User: The target is a FecR protein domain-containing protein from Desulfuromonadia.

Target sequence: MRNLLTVTLILLTAALLTGMGNLGGTPEGTVPKTDENIRAQLVDRAGVSNELSRFSMDGNVVFEGRRGEGTMSLFFRDLKEVSFGAVSGSDVPADLLLMSGKHVQLKVNKSAIFYGDTGSGAYRIAAGDVTRIVFRK

Starting binder: DRARFERDFDRLKRLNSRFVEGGPANYSRRERRRARRRFRRAYRRAFRSARRVGEDAIDNVNYAYEKFMRNYYAAEAAEARRQ

Model: Structures and outcomes here are computational: a prediction, not an assay, decides each verdict.

User: The first trial gives the binder lysine in place of Glu21, methionine in place of Asn26, and phenylalanine in place of both Tyr27 and Arg38. Only Glu21 has substantial contacts, lying against target Thr30, Pro32 and Tyr115 and salt-bridging Arg124. Does the grip weaken or strengthen?

Model: The predicted grip weakens greatly, so the starting binder remains the reference. No reliable pose emerges; Lys21 may repel target Arg124.

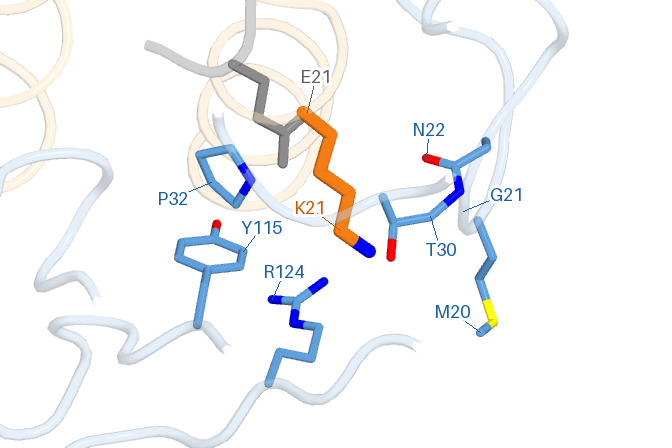
Lysine in place of Glu21, with the old side chain gray, the new orange, and target residues, including Tyr115 and Arg124, blue. In every panel, a dashed line is a polar contact in that particular model; the text goes by what most predictions agree on, which may be fewer bonds.

User: Which way does binding move with isoleucine in place of Arg18, lysine in place of Glu21, methionine in place of Glu31 and aspartate in place of Arg70? Arg18 touches target Met20, Glu31 grazes target Leu23, and Arg70 pairs with target Glu64.

Model: Downward: predicted binding deteriorates. The placement is uncertain, plausibly because two salt bridges suffer charge reversals.

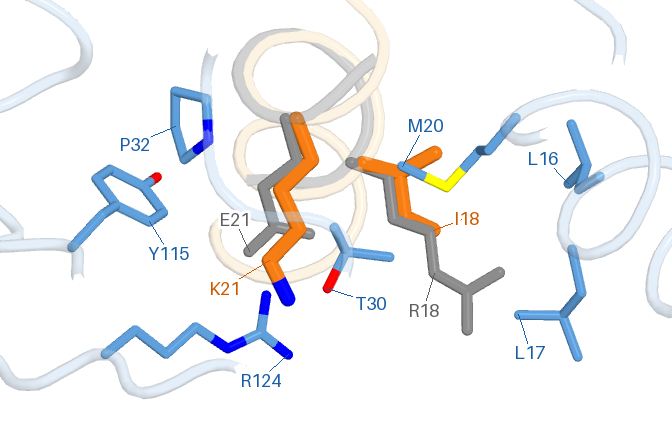
Lysine in place of Glu21 and isoleucine in place of Arg18, overlaid near target Met20 and Arg124.

User: With lysine in place of Arg18 and tyrosine in place of Glu21, beside target Met20 and Arg124 respectively, is binding more or less avid?

Model: Far less avid, the prediction suggests, with no dependable pose. Tyrosine lacks glutamate's charge and may be too bulky here.

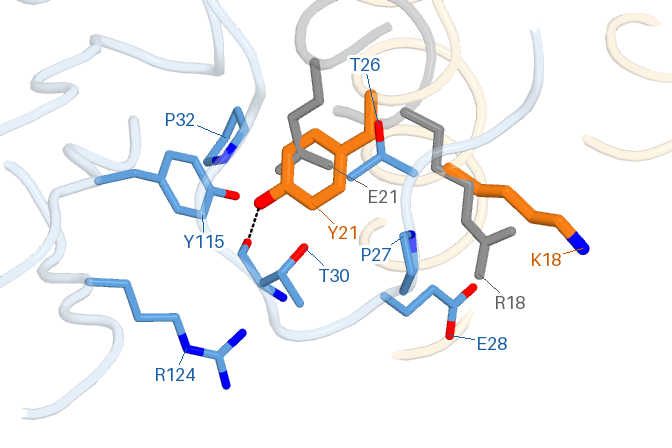
Tyrosine in place of Glu21 and lysine in place of Arg18, near target Glu28 and Tyr115.

User: Is the interaction reinforced by arginine in place of Ser17, tryptophan in place of Arg38, glutamate in place of Asp56 and aspartate in place of Arg70? Ser17 hydrogen-bonds to target Tyr115, and Asp56 rests against target Gly89 and Ser90.

Model: No, it is predicted to be undermined. Contacts are unresolved, but Arg17 could crowd target Tyr115, and Asp70 could repel target Glu64.

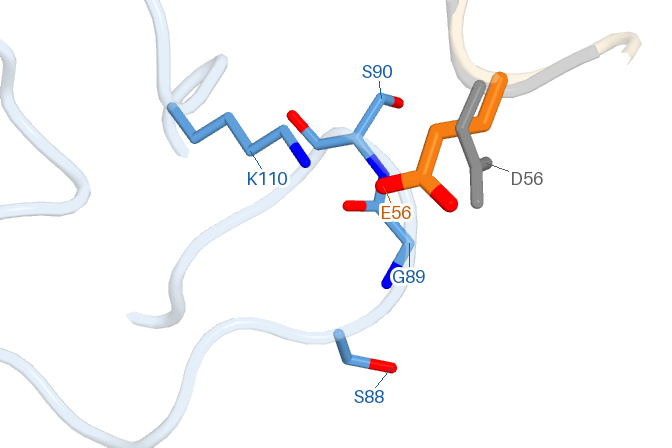
Glutamate in place of Asp56, overlaid near target Gly89, Ser90 and Lys110.

User: Would aspartate in place of Ser17 and alanine in place of Glu21, both first-helix contacts of target Tyr115, disrupt binding?

Model: Yes, modelled binding is disrupted, and the pose is unclear. Aspartate may sit poorly against the aromatic ring, though neither change is tested alone.

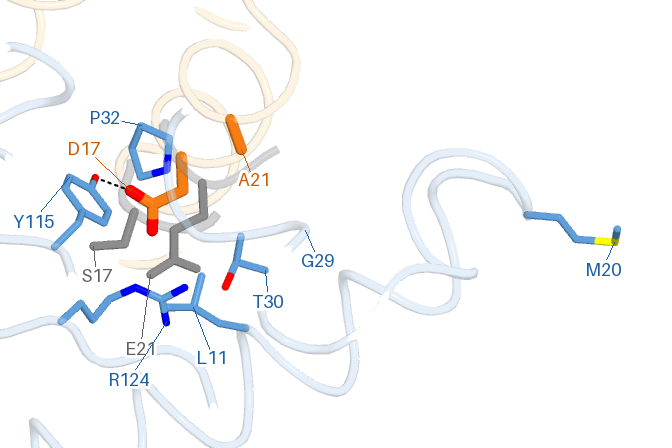
Alanine in place of Glu21 and aspartate in place of Ser17, near target Pro32 and Tyr115.

User: How does the grip respond to serine in place of Gly22, tyrosine in place of Asn26, leucine in place of Glu31 and histidine in place of Tyr63? The best connected is third-helix Tyr63, which hydrogen-bonds to target Asp58 and meets Asn109 and Ala112.

Model: It weakens sharply in the prediction, leaving no trustworthy pose. Histidine may be too short to span tyrosine's contacts.

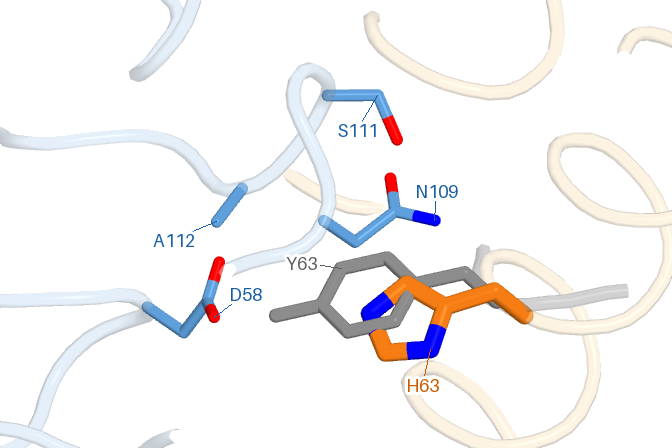
Histidine in place of Tyr63, overlaid near target Asp58, Asn109 and Ala112.

User: Give the direction for arginine in place of both Ser17, the partner of target Tyr115, and Tyr27, a loop residue without lasting contacts.

Model: Steeply downward for computed binding. The binder has no settled position; perhaps Arg17 is too large and too positive near target Arg124.

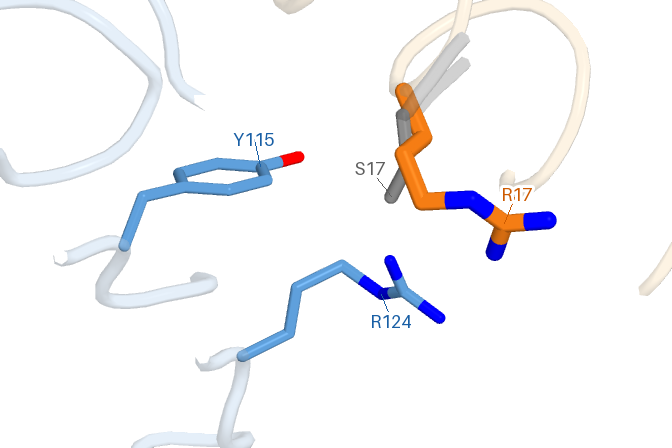
Arginine in place of Ser17, near target Tyr115 and Arg124.

User: Is binding more or less avid with glutamine in place of Lys13 and serine in place of Asn60? Lys13 has no stable partner, while binder Asn60 hydrogen-bonds to target Asn109.

Model: More avid, as modelled, and both changes enter the reference. Gln13 hydrogen-bonds to the backbone of target Ser111, whereas Ser60 only brushes that loop. Elsewhere, Arg18 gains a salt bridge to target Glu28, Glu21 bonds to the backbone of target Gly29, and Tyr63 meets target Ser111. A neutral amide and a smaller side chain may together seat the helices better.

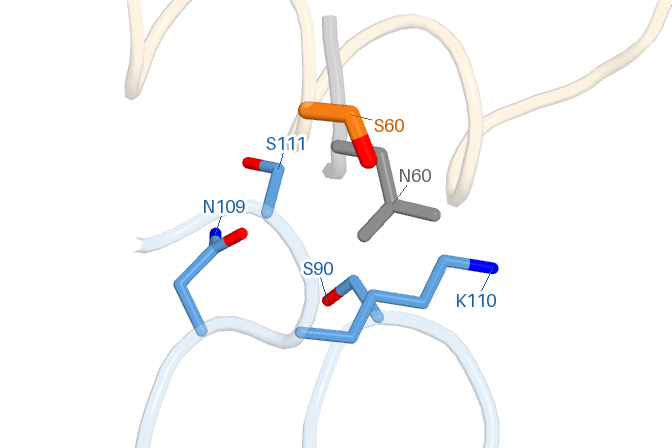
Serine in place of binder Asn60, near target Asn109, Lys110 and Ser111.

User: Do glutamate in place of Gln13 and glutamine in place of Glu21, the partners of target Ser111 and Arg124, reinforce the interaction?

Model: No, the prediction has it badly undermined, without a convincing pose. Glu13 lacks the amide's hydrogen-bond donor and Gln21 cannot form a salt bridge; either could matter.

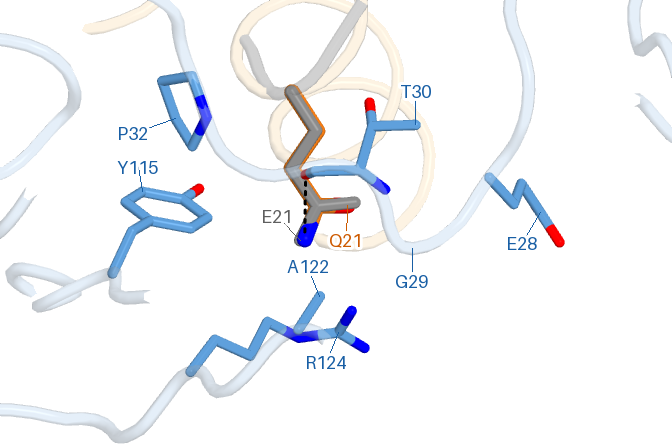
Glutamine in place of Glu21, near target Gly29, Tyr115 and Arg124.

User: Would alanine in place of Arg18, leucine in place of Glu21, aspartate in place of Glu31 and threonine in place of Ser60 disrupt binding? Arg18 and Glu21 bridge to target Glu28 and Arg124; the others make glancing contacts.

Model: Yes, predicted binding suffers. Leu21 lies against target Thr30, Val31, Pro32 and Tyr115, and Thr60 against target Lys110 and Ser111, while Ala18 and Asp31 hold nothing. The packing apparently fails to repay the lost polar contacts.

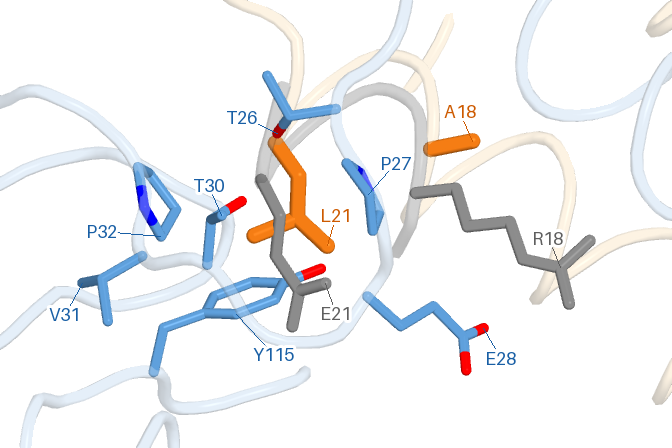
Leucine in place of Glu21 and alanine in place of Arg18, near target Glu28 and Pro32.

User: Does the grip weaken or strengthen with arginine in place of Phe9, glutamine in place of Arg18, and lysine in place of both Arg38 and Arg70? Phe9, Arg18 and Arg70 contact target Ser111, Glu28 and Glu64 respectively; Arg38 is free.

Model: The computed grip weakens severely. No clear pose remains, possibly through lost aromatic packing and disturbed salt bridges.

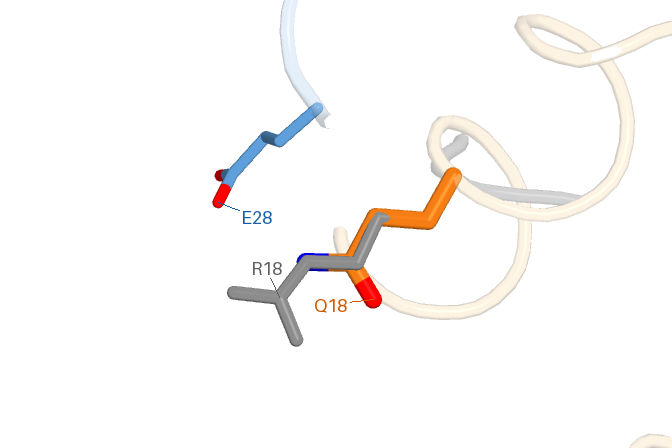
Glutamine in place of Arg18, overlaid near target Glu28.

User: Which direction follows serine in place of Asn26 and glutamine in place of Asp56? Asn26 is unengaged; Asp56 touches target Gly89 and bonds to the backbone of Ser90.

Model: Downward: modelled binding deteriorates. Ser26 grazes target Thr26. Gln56 keeps target Gly89 but trades Ser90 for a hydrogen bond to Lys110, and binder Arg18 loses its salt bridge. Short, acidic aspartate probably fits this spot better.

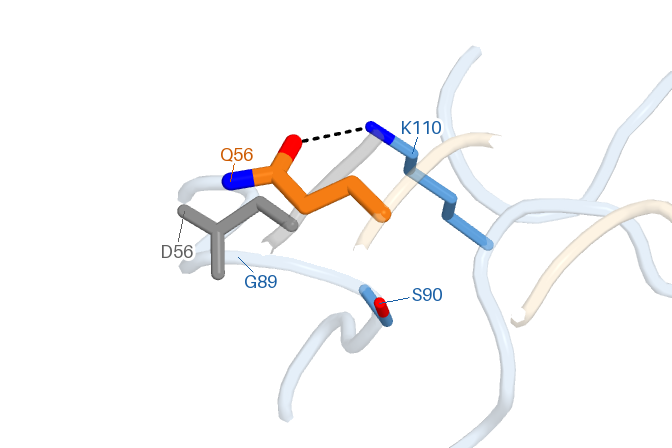
Glutamine in place of Asp56, near target Gly89, Ser90 and Lys110.

User: Take serine in place of Asn26, phenylalanine in place of Tyr27, aspartate in place of Glu31 and glutamate in place of Arg70. Tyr27 now touches target Gly25, and Arg70 pairs with target Glu64. More or less avid?

Model: Much less avid, by prediction, with the placement in doubt. Repulsion between Glu70 and target Glu64 is a plausible contributor.

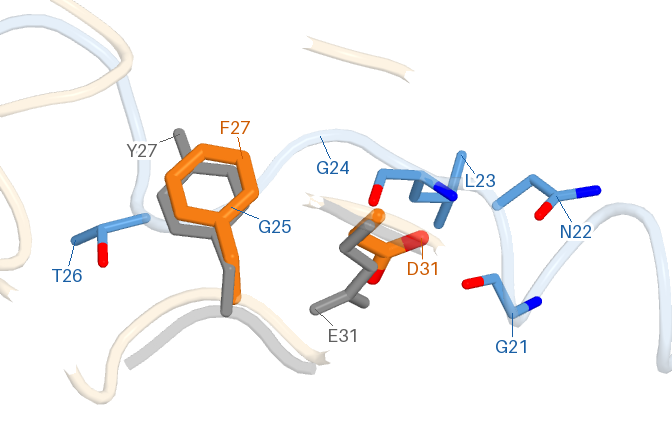
Aspartate in place of Glu31 and phenylalanine in place of Tyr27, overlaid near target Leu23 and Gly25.

User: Is the interaction reinforced by phenylalanine in place of Tyr63 and arginine in place of Lys67? Both originals contact target Asp58, and Lys67 salt-bridges target Glu64.

Model: No, it is predicted to be heavily undermined, and no firm pose appears. Phenylalanine lacks the hydroxyl that bonds to target Asp58, although the bulkier arginine could also be responsible.

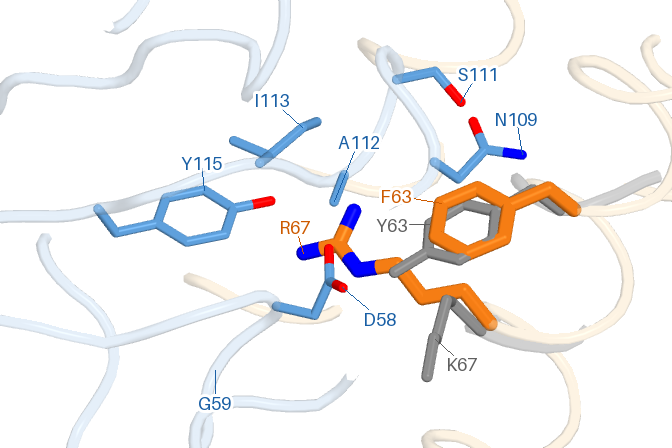
Phenylalanine in place of Tyr63 and arginine in place of Lys67, overlaid near target Asp58 and Asn109.

User: Would glutamine in place of Ser17, beside target Tyr115 and Arg124, and leucine in place of Asp56, beside target Ser90, disrupt binding?

Model: Yes, drastically in the model, with contacts undetermined. Glutamine may overfill serine's space, and leucine's side chain cannot hydrogen-bond.

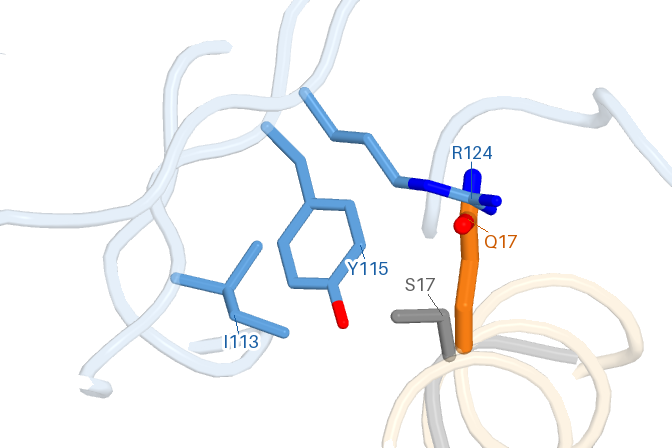
Glutamine in place of Ser17, overlaid near target Ile113, Tyr115 and Arg124.

User: What happens to the grip with histidine in place of Arg14, phenylalanine in place of Ser17, glutamine in place of Glu21 and asparagine in place of Arg34? The arginines make little or no contact; Ser17 and Glu21 engage target Tyr115 and Arg124.

Model: The predicted grip becomes far weaker, with no credible pose. Crowding at position 17 is again a possible cause.

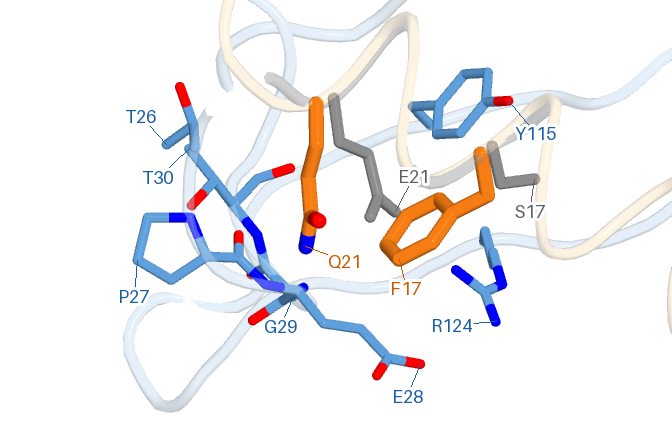
Glutamine in place of Glu21 and phenylalanine in place of Ser17, overlaid near target Tyr115 and Arg124.

User: Give the direction for phenylalanine in place of Asn16, alanine in place of Glu21, and glutamine in place of both Arg70 and Asn71. Asn16 has no regular partner, Glu21 and Arg70 bridge to target Arg124 and Glu64, and Asn71 skims target Asp58 and Asn60.

Model: Upward: predicted binding improves, and all four changes join the reference. In a shifted pose, Phe16 lies against target Asp58 and Tyr115, and Gln71 hydrogen-bonds to target Asn60 and the backbone of Asp58. Ala21 meets target Gly29 and Thr30, while Gln70 scarcely reaches target Glu64.

Elsewhere, Gln13 meets target Ile113, Ser17 bonds to target Arg124, Asp56 exchanges its packing and backbone bond at target Ser90 for a side-chain bond, and Arg18 loses its bridge. The new packing and hydrogen bonds may outweigh the lost salt bridges, but no single change can take the credit.

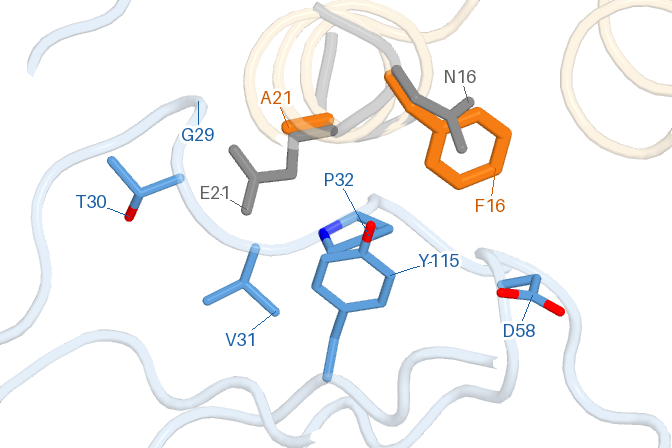
Alanine in place of Glu21 and phenylalanine in place of Asn16, with the earlier binder overlaid, near target Thr30, Asp58 and Tyr115.

User: With serine in place of Gln13, which rests on target Ile113, and asparagine in place of Arg14, which grazes target Arg124, is binding more or less avid?

Model: Far less avid, the prediction suggests, so the reference stands. The pose is unreliable; serine may be too short to reach target Ile113.

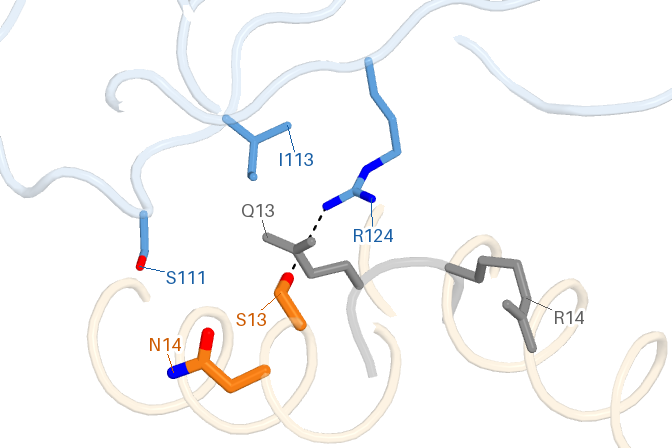
Serine in place of Gln13 and asparagine in place of Arg14, near target Ser111, Ile113 and Arg124.

User: Which design is best overall, and what does this target want?

Model: The reference carrying Gln13, Phe16, Ala21, Ser60, Gln70 and Gln71 has a confidently modelled interface and far better predicted binding than the start.

Final binder: DRARFERDFDRLQRLFSRFVAGGPANYSRRERRRARRRFRRAYRRAFRSARRVGEDAIDSVNYAYEKFMQQYYAAEAAEARRQ

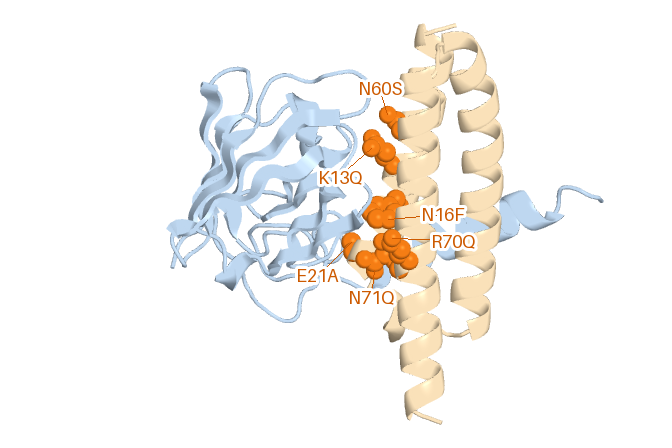
The whole final complex, with the target pale blue, the binder pale orange and the changed side chains as orange spheres.

On the binder's first helix, the predictions favor aromatic Phe9 against target Ser111 and Phe16 against target Asp58 and Tyr115, with the long Gln13 reaching target Ile113. Small, polar Ser17 bonds to target Tyr115 and Arg124, and acidic Asp10 pairs with that same arginine. Compact, nonpolar Val20 and Ala21 meet the target loop from Gly29 to Pro32.

On the third helix, they favor short acids, Asp56 and Asp59, at target Ser90, with Asp56 also pairing with target Lys110. Tyr63 offers its hydroxyl to target Asp58, Lys67 its positive charge to target Glu64, and Gln71 its amide to target Asp58 and Asn60.

They disfavor larger residues at binder position 17, replacing Asp56 or Tyr63, serine or glutamate at 13, and charge reversal at 21 or 70, although the salt bridges at those two positions can be given up alongside other gains. Since every trial combines changes, these preferences remain inferences.